# Side-chain swaps in a minibinder against phosphatidylethanolamine-binding protein

The target is phosphatidylethanolamine-binding protein from Mirini.

Target sequence: MAAEELKKHGVVPDVIQEPWQEKLEVNYPKSNVNADNGNELTPTDVRYKPDLSWPVEENALYVICMTDPDAPSRKDPKAREWLHWLVGNIPGKSVKDGQSLAEYVGSVPPKGSGLHRYVLLVYKQPKKITFSEPKISETATAGRAKFSIAKFARKYDLGNPIAGNFFQAQYDSTCDAIYQSFKK

Starting binder: RELFEEFDVEFDADFVYNIYQYAKDNGKQLSEEAIAQFQFLFMNAGDEDLVREFFYGDEELRDLLYKFLNR

Predicted structure:
């Protein structure tokens, strides 16, 4: 069951307090791979943002988040969590029409740090939200470390995630290209 | 030991690069964990508070900082 896998891999409670109810479909079209509750993918596989699918209610707004609780490593995660993607006020399933709070950055686990979990979450908003967080561009890293999706969800009364998924990844050479893209 | 807490060190990207280069140039044998931490810090070097926290909060990195400042 999904709840057993989440507890086995520590996604509950490392990232969220309660299991999600639905599996979030996470498809990486350029690499033709999917996240499937803890499977190993590569940074190359997930370099560019995925297509997402979840049960969407008419006229609802959503938040999506991709976050890594294992920064700089799972063994010693003292920068937990590192924020990879955050979009709010998403109308229906049209992520592109949402408000980007943190632009997508693919998996960038440090070489030698082992497997990191990459957790993707969807929340249903109670209403349209004016977010107070400054936007983080795809080339910026300030503000990404020590993020907490749990605290973010409480701040905006988002409740528990309605859908989610995760994969694991460790360093590959794509990480070096992504490192070079970050502004100093 | 406590006297070094008042050093006016800027924990910016140049600092991270310079201390890493100091370690390499002086044959310091960095552990696999330290190397991974440096890679993480290079990517997050715009967050000076985070860099400072890593160097003060990890024994190996703190020892390297002390040696670097007294080089």
């Amino acid at each position: 069951m999904a709840a057993e896998e989440l507890k086995k891999h520590g996604v509950v409670p490392d990232v969220i307090q309660e299991p999600w109810q639905e599996k979030l479909e996470v498809n990486y079209p350029k690499s033709n791979v999917n996240a499937d509750n803890g499977n190993e993918l590569t940074p190359t596989d997930v370099r560019y943002k995925p297509d997402l699918s979840w049960p969407v209610e008419e006229n609802a707004l959503y938040v999506i988040c991709m976050t890594d609780p294992d920064a700089p490593s799972r063994k010693d995660p003292k920068a937990r969590e590192w924020l990879h993607w955050l979009v709010g006020n998403i109308p229906g399933k049209s992520v592109k029409d949402g408000q980007s709070l943190a632009e997508y950055v693919g998996s960038v686990p440090p070489k030698g740090s082992g497997l990191h979990r990459y957790v993707l979450l969807v929340y249903k908003q109670p209403k349209k939200i004016t977010f107070s967080e400054p936007k983080i561009s795809e080339t910026a890293t300030a503000g990404r470390a020590k993020f907490s999706i749990a605290k973010f969800a409480r701040k905006y009364d988002l409740g528990n995630p309605i859908a989610g998924n995760f994969f694991q990844a460790q360093y590959d050479s794509t990480c070096d290209a992504i490192y070079q893209s970050f502004k100093k | 030991r406590e006297l070094f807490e008042e050093f006016d060190v800027e924990f910016d990207a140049d600092f991270v690069y310079n201390i890493y280069q100091y370690a390499k140039d002086n044959g310091k044998q960095l552990s696999e964990e330290a190397i991974a931490q440096f890679q993480f810090l290079f990517m997050n070097a715009g967050d000076e508070d985070l860099v400072r926290e890593f160097f003060y909060g990890d024994e190996e990195l703190r020892d390297l900082l002390y040696k670097f400042l007294n080089r």

Every structure and binding effect here is a computer prediction, not a measurement.

## Helix 4 and the target's lysines

In the Phe54Pro mutant, predicted binding is weaker than in the starting design, our first incumbent. Phe54, on binder helix 4, rests against target Pro72, Lys78 and Ala79, whereas proline keeps no stable contact and the binder shifts position. Proline lacks the backbone NH that helices use for hydrogen bonding, so distortion is a plausible cause.

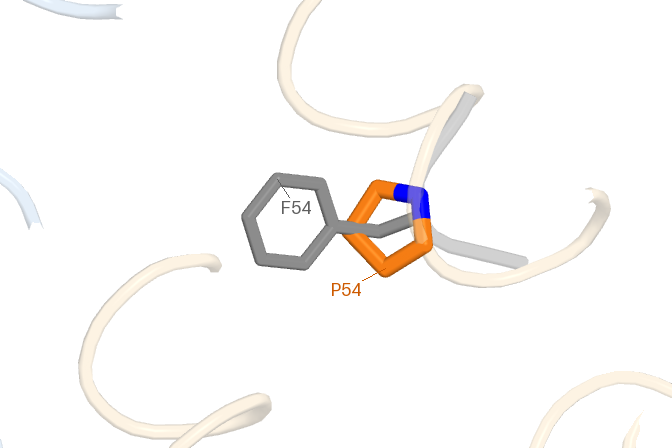
Phe54Pro, with the old binder laid onto the new pose; old side chains are gray, new ones orange, and target residues, when close enough to draw, blue. Dashes in these pictures mark polar contacts in a single prediction; the discussion ignores those that don't recur across predictions.

Phe54Tyr presumably makes the binder inferior to the incumbent, going by computed affinity. The ring still meets target Pro72 and Lys78 but loses Ala79, and Lys78 gives up its hydrogen bond to binder Gln37 and its salt bridge to binder Asp58. Accommodating the extra hydroxyl may disturb the arrangement around that lysine.

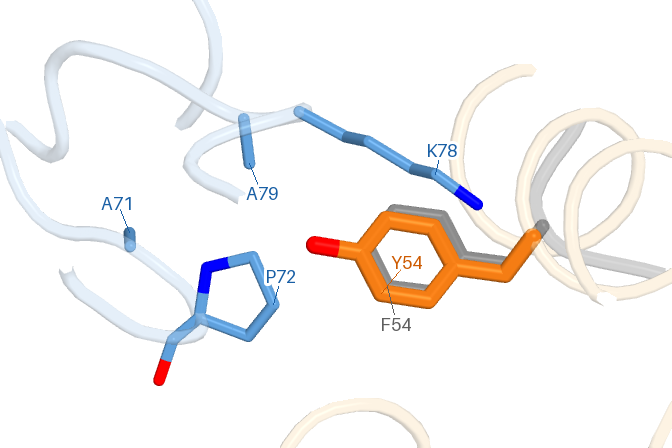
Phe54Tyr beside target Ala71, Pro72, Lys78 and Ala79.

When you put Glu53Tyr into helix 4, predicted affinity falls. Glutamate forms a salt bridge with target Lys146. Tyrosine instead lies against target Lys78 and Lys146 and hydrogen-bonds to the Lys78 backbone, while Lys78 switches its hydrogen bond from binder Gln37 to the backbone of binder Gly57. The new contacts apparently fail to repay the lost charge pair.

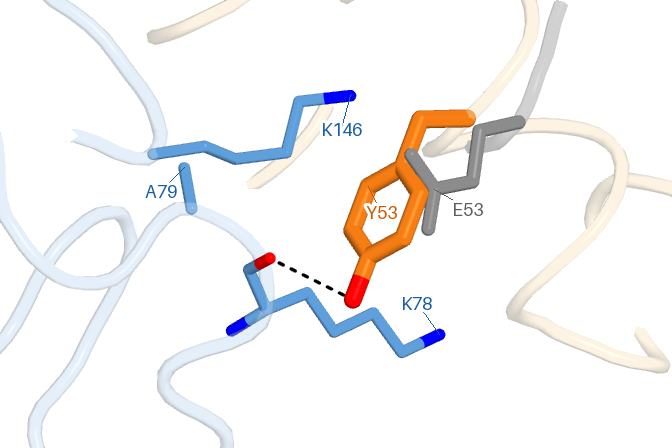
Glu53Tyr with target Lys78, Ala79 and Lys146.

## The phenylalanines of helices 3 and 4

Modelling Phe40Leu suggests far poorer binding. Phe40, on binder helix 3, nestles among target Ala71, Pro72, Ala79, Trp82 and Pro110, a nonpolar patch well suited to a broad ring. With leucine, the binder cannot be placed reliably, so there are no new contacts to interpret. Being hydrophobic is probably not enough here.

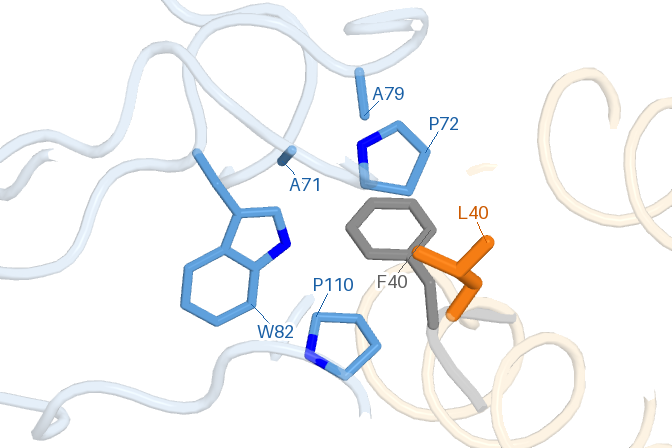
Phe40Leu among target Ala71, Pro72, Ala79, Trp82 and Pro110.

With Phe54Leu, computed target engagement is comparable to the incumbent's. Leucine touches only target Lys78, letting go of Pro72 and Ala79, and the binder's Gly57 backbone again replaces Gln37 as that lysine's partner. The ring at 54 therefore seems dispensable, and losing Ala79 is unlikely to explain the tyrosine result.

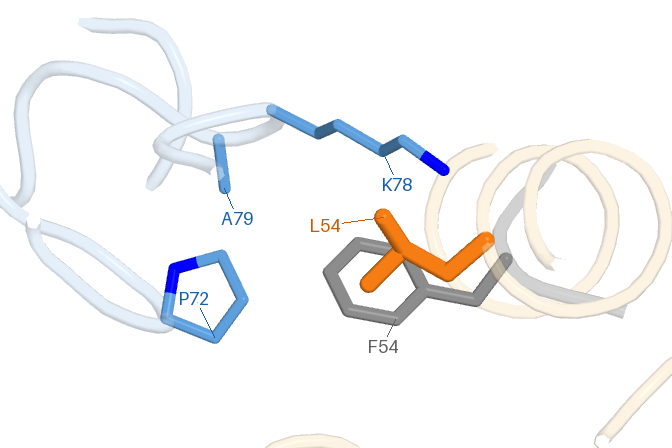
Phe54Leu next to target Pro72, Lys78 and Ala79.

## Along helix 3

The Phe42Tyr mutant looks like a better binder in the prediction, and it becomes the incumbent. Phe42 has no lasting contact with the target, but tyrosine leans against target Lys184. A ring with a polar tip may suit lysine's long, charged side chain, although no hydrogen bond is evident.

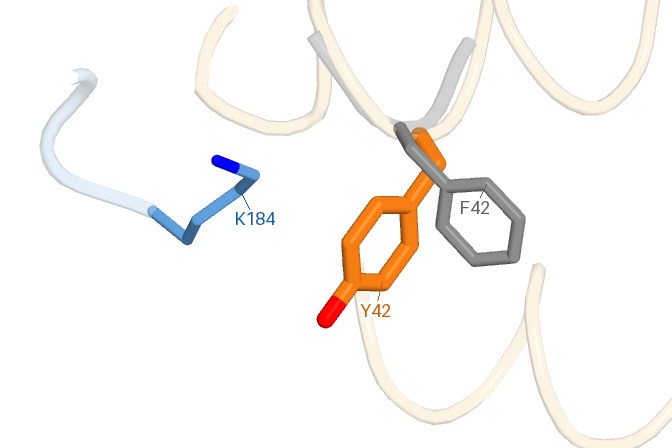
Phe42Tyr and target Lys184.

Add Ala36Ile, and the modelled interaction is stronger still. Alanine reaches only target Ser113, while isoleucine also covers Pro72, Pro110 and Gly112. Binder Phe40 loses its contact with Pro110, but the larger side chain at 36 seems to more than compensate, probably by burying proline surface. The incumbent now carries both Ile36 and Tyr42.

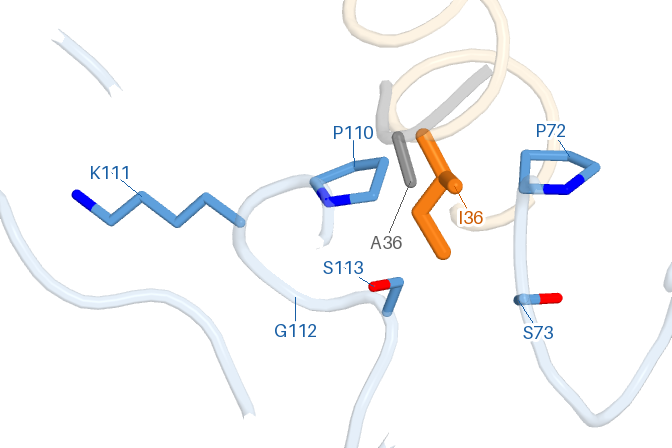
Ala36Ile with target Pro72, Ser73 and the stretch from Pro110 to Ser113.

## Polar positions in and around the interface

In terms of predicted binding, Asp49Glu leaves the binder on par with the incumbent and is not kept. Neither acid at this helix 4 position holds on to the target, so the extra methylene has no obvious job.

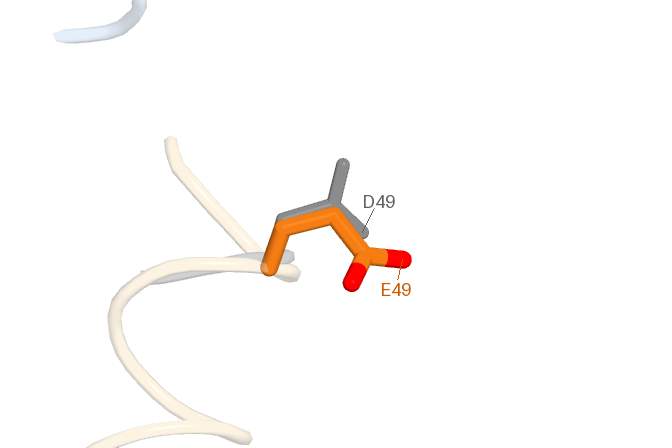
Asp49Glu, with no target residue near enough to draw.

Put Gln37Tyr into helix 3 and expected affinity holds. Glutamine hydrogen-bonds to target Lys78. Tyrosine does too, while also bonding to target Asp76 and lying against Pro72 and Lys78. The contacts don't explain why this brings no gain, and Gln37 stays.

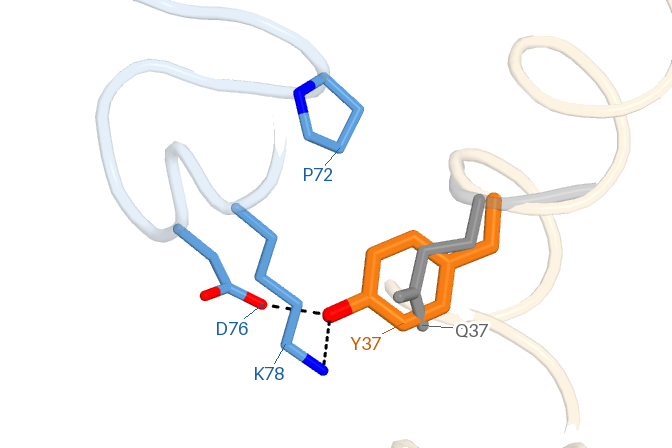
Gln37Tyr alongside target Pro72, Asp76 and Lys78.

Calculations on Glu53Asp suggest essentially unchanged binding, so the incumbent stands. In this background, Glu53 both lies along target Lys146 and forms a salt bridge with it, and the shorter aspartate keeps only the bridge. Taken with Glu53Tyr, this implies that charge matters more than reach.

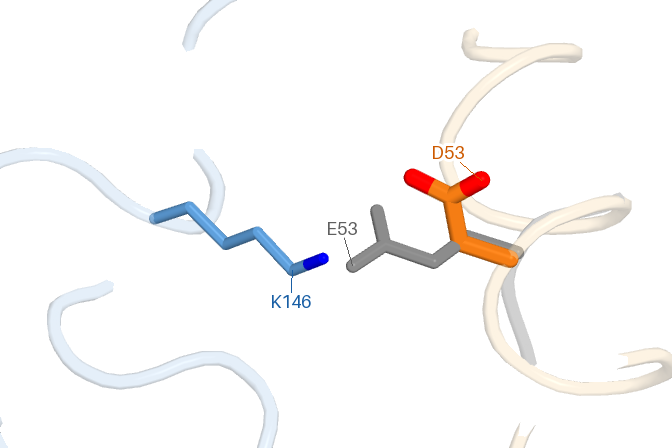
Glu53Asp facing target Lys146.

The predicted effect of Lys28Ile on target engagement is negligible, and the swap is dropped. Position 28 sits in a binder loop where neither residue makes a steady target contact, so isoleucine presumably finds no target surface to bury.

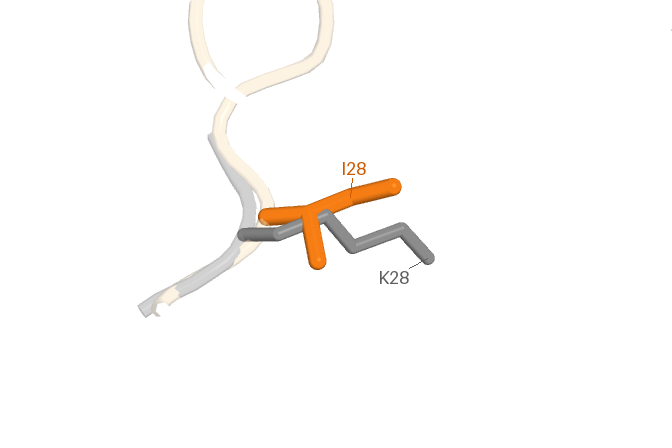
Lys28Ile, with no target residue within drawing range.

## The side chains around target Pro72

The Phe40Ile mutant is predicted to be a far worse binder than the incumbent. Isoleucine touches target Pro72 and Pro110 but abandons Ala71, Ala79 and Trp82. The binder shifts, and its Ile36 loses target Pro72, Pro110 and Gly112. New contacts, including a salt bridge from binder Glu32 to target Lys111, do not rescue it. The ring seems to help seat helix 3.

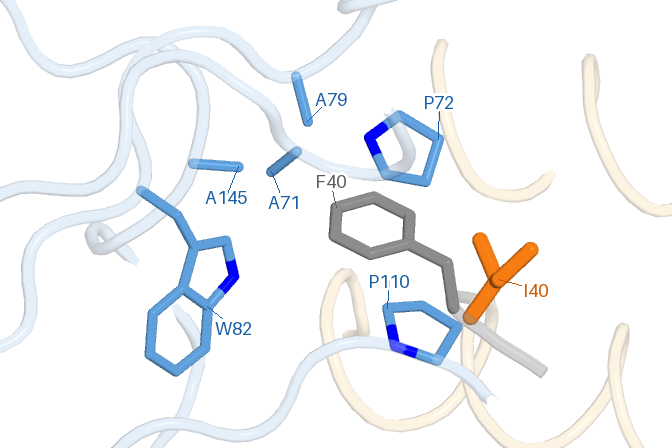
Phe40Ile amid target Ala71, Pro72, Ala79, Trp82, Pro110 and Ala145.

In the Phe54Ser mutant, computed binding is about as strong as in the incumbent, which stays. Serine retains none of the ring's contacts with target Pro72, Lys78 and Ala79, and binder Gln37 loses its hydrogen bond. A new salt bridge between binder Glu33 and target Lys75 may compensate. Although the background has changed, this hints that proline and tyrosine suffer from more than lost packing.

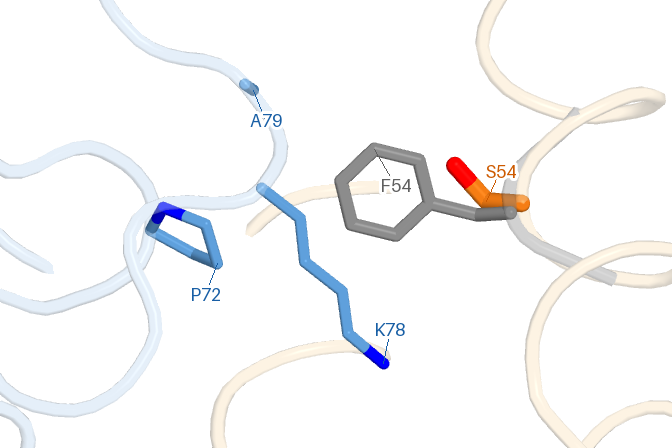
Phe54Ser near target Pro72, Lys78 and Ala79.

Phe40Val is expected to make the binder greatly inferior to the incumbent. Like isoleucine, valine meets target Pro72 and Pro110 and misses Ala71, Ala79 and Trp82. Further along the helix, binder Tyr42 loses target Lys184 and binder Met43 loses target Phe182. Underfilling this site appears to loosen neighbouring contacts too.

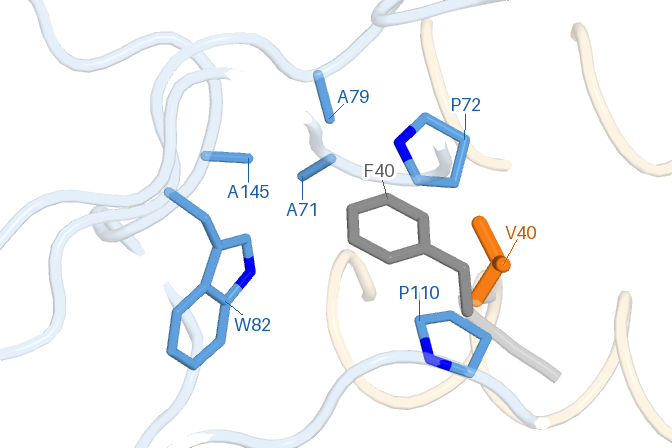
Phe40Val with target Ala71, Pro72, Ala79, Trp82, Pro110 and Ala145.

Modelling Phe40Leu again, now alongside Ile36 and Tyr42, still suggests far poorer binding. Where phenylalanine sits against target Ala71, Pro72, Ala79 and Trp82, leucine once more yields no trustworthy bound arrangement. The retained swaps evidently cannot stand in for the ring.

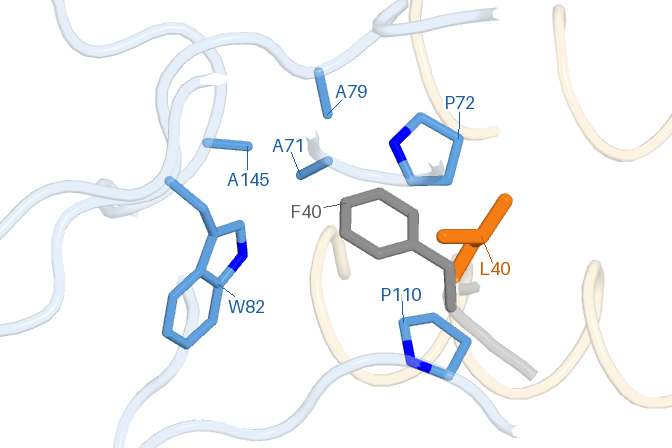
Phe40Leu shown with target Ala71, Pro72, Ala79, Trp82, Pro110 and Ala145.

## The whole interface

The best design combines Ala36Ile and Phe42Tyr, and it is predicted to bind far better than the start, with a confidently modelled interface.

Final binder: RELFEEFDVEFDADFVYNIYQYAKDNGKQLSEEAIIQFQFLYMNAGDEDLVREFFYGDEELRDLLYKFLNR

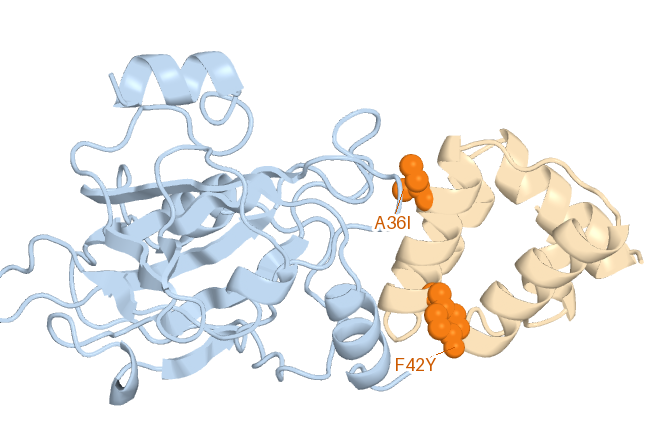
The final complex, with the target pale blue, the binder pale orange, and the Ala36Ile and Phe42Tyr side chains as orange spheres.

The predictions favor an interface built on binder helix 3. Keep phenylalanine at 40 for the patch around target Pro72 and Trp82, use a larger hydrophobe such as isoleucine at 36 for target Pro72 and Pro110, and place tyrosine at 42 for target Lys184. Binder Gln39 and Asn44 supply hydrogen bonds, and Met43 sits among target Trp82, Val108, Tyr179 and Phe182, but no swap tests these three.

On helix 4, the predictions favor an acid of either length at 53, opposite target Lys146, while 54 accepts phenylalanine, leucine or serine. They argue against tyrosine at 53, proline or tyrosine at 54 and, above all, leucine, isoleucine or valine at 40.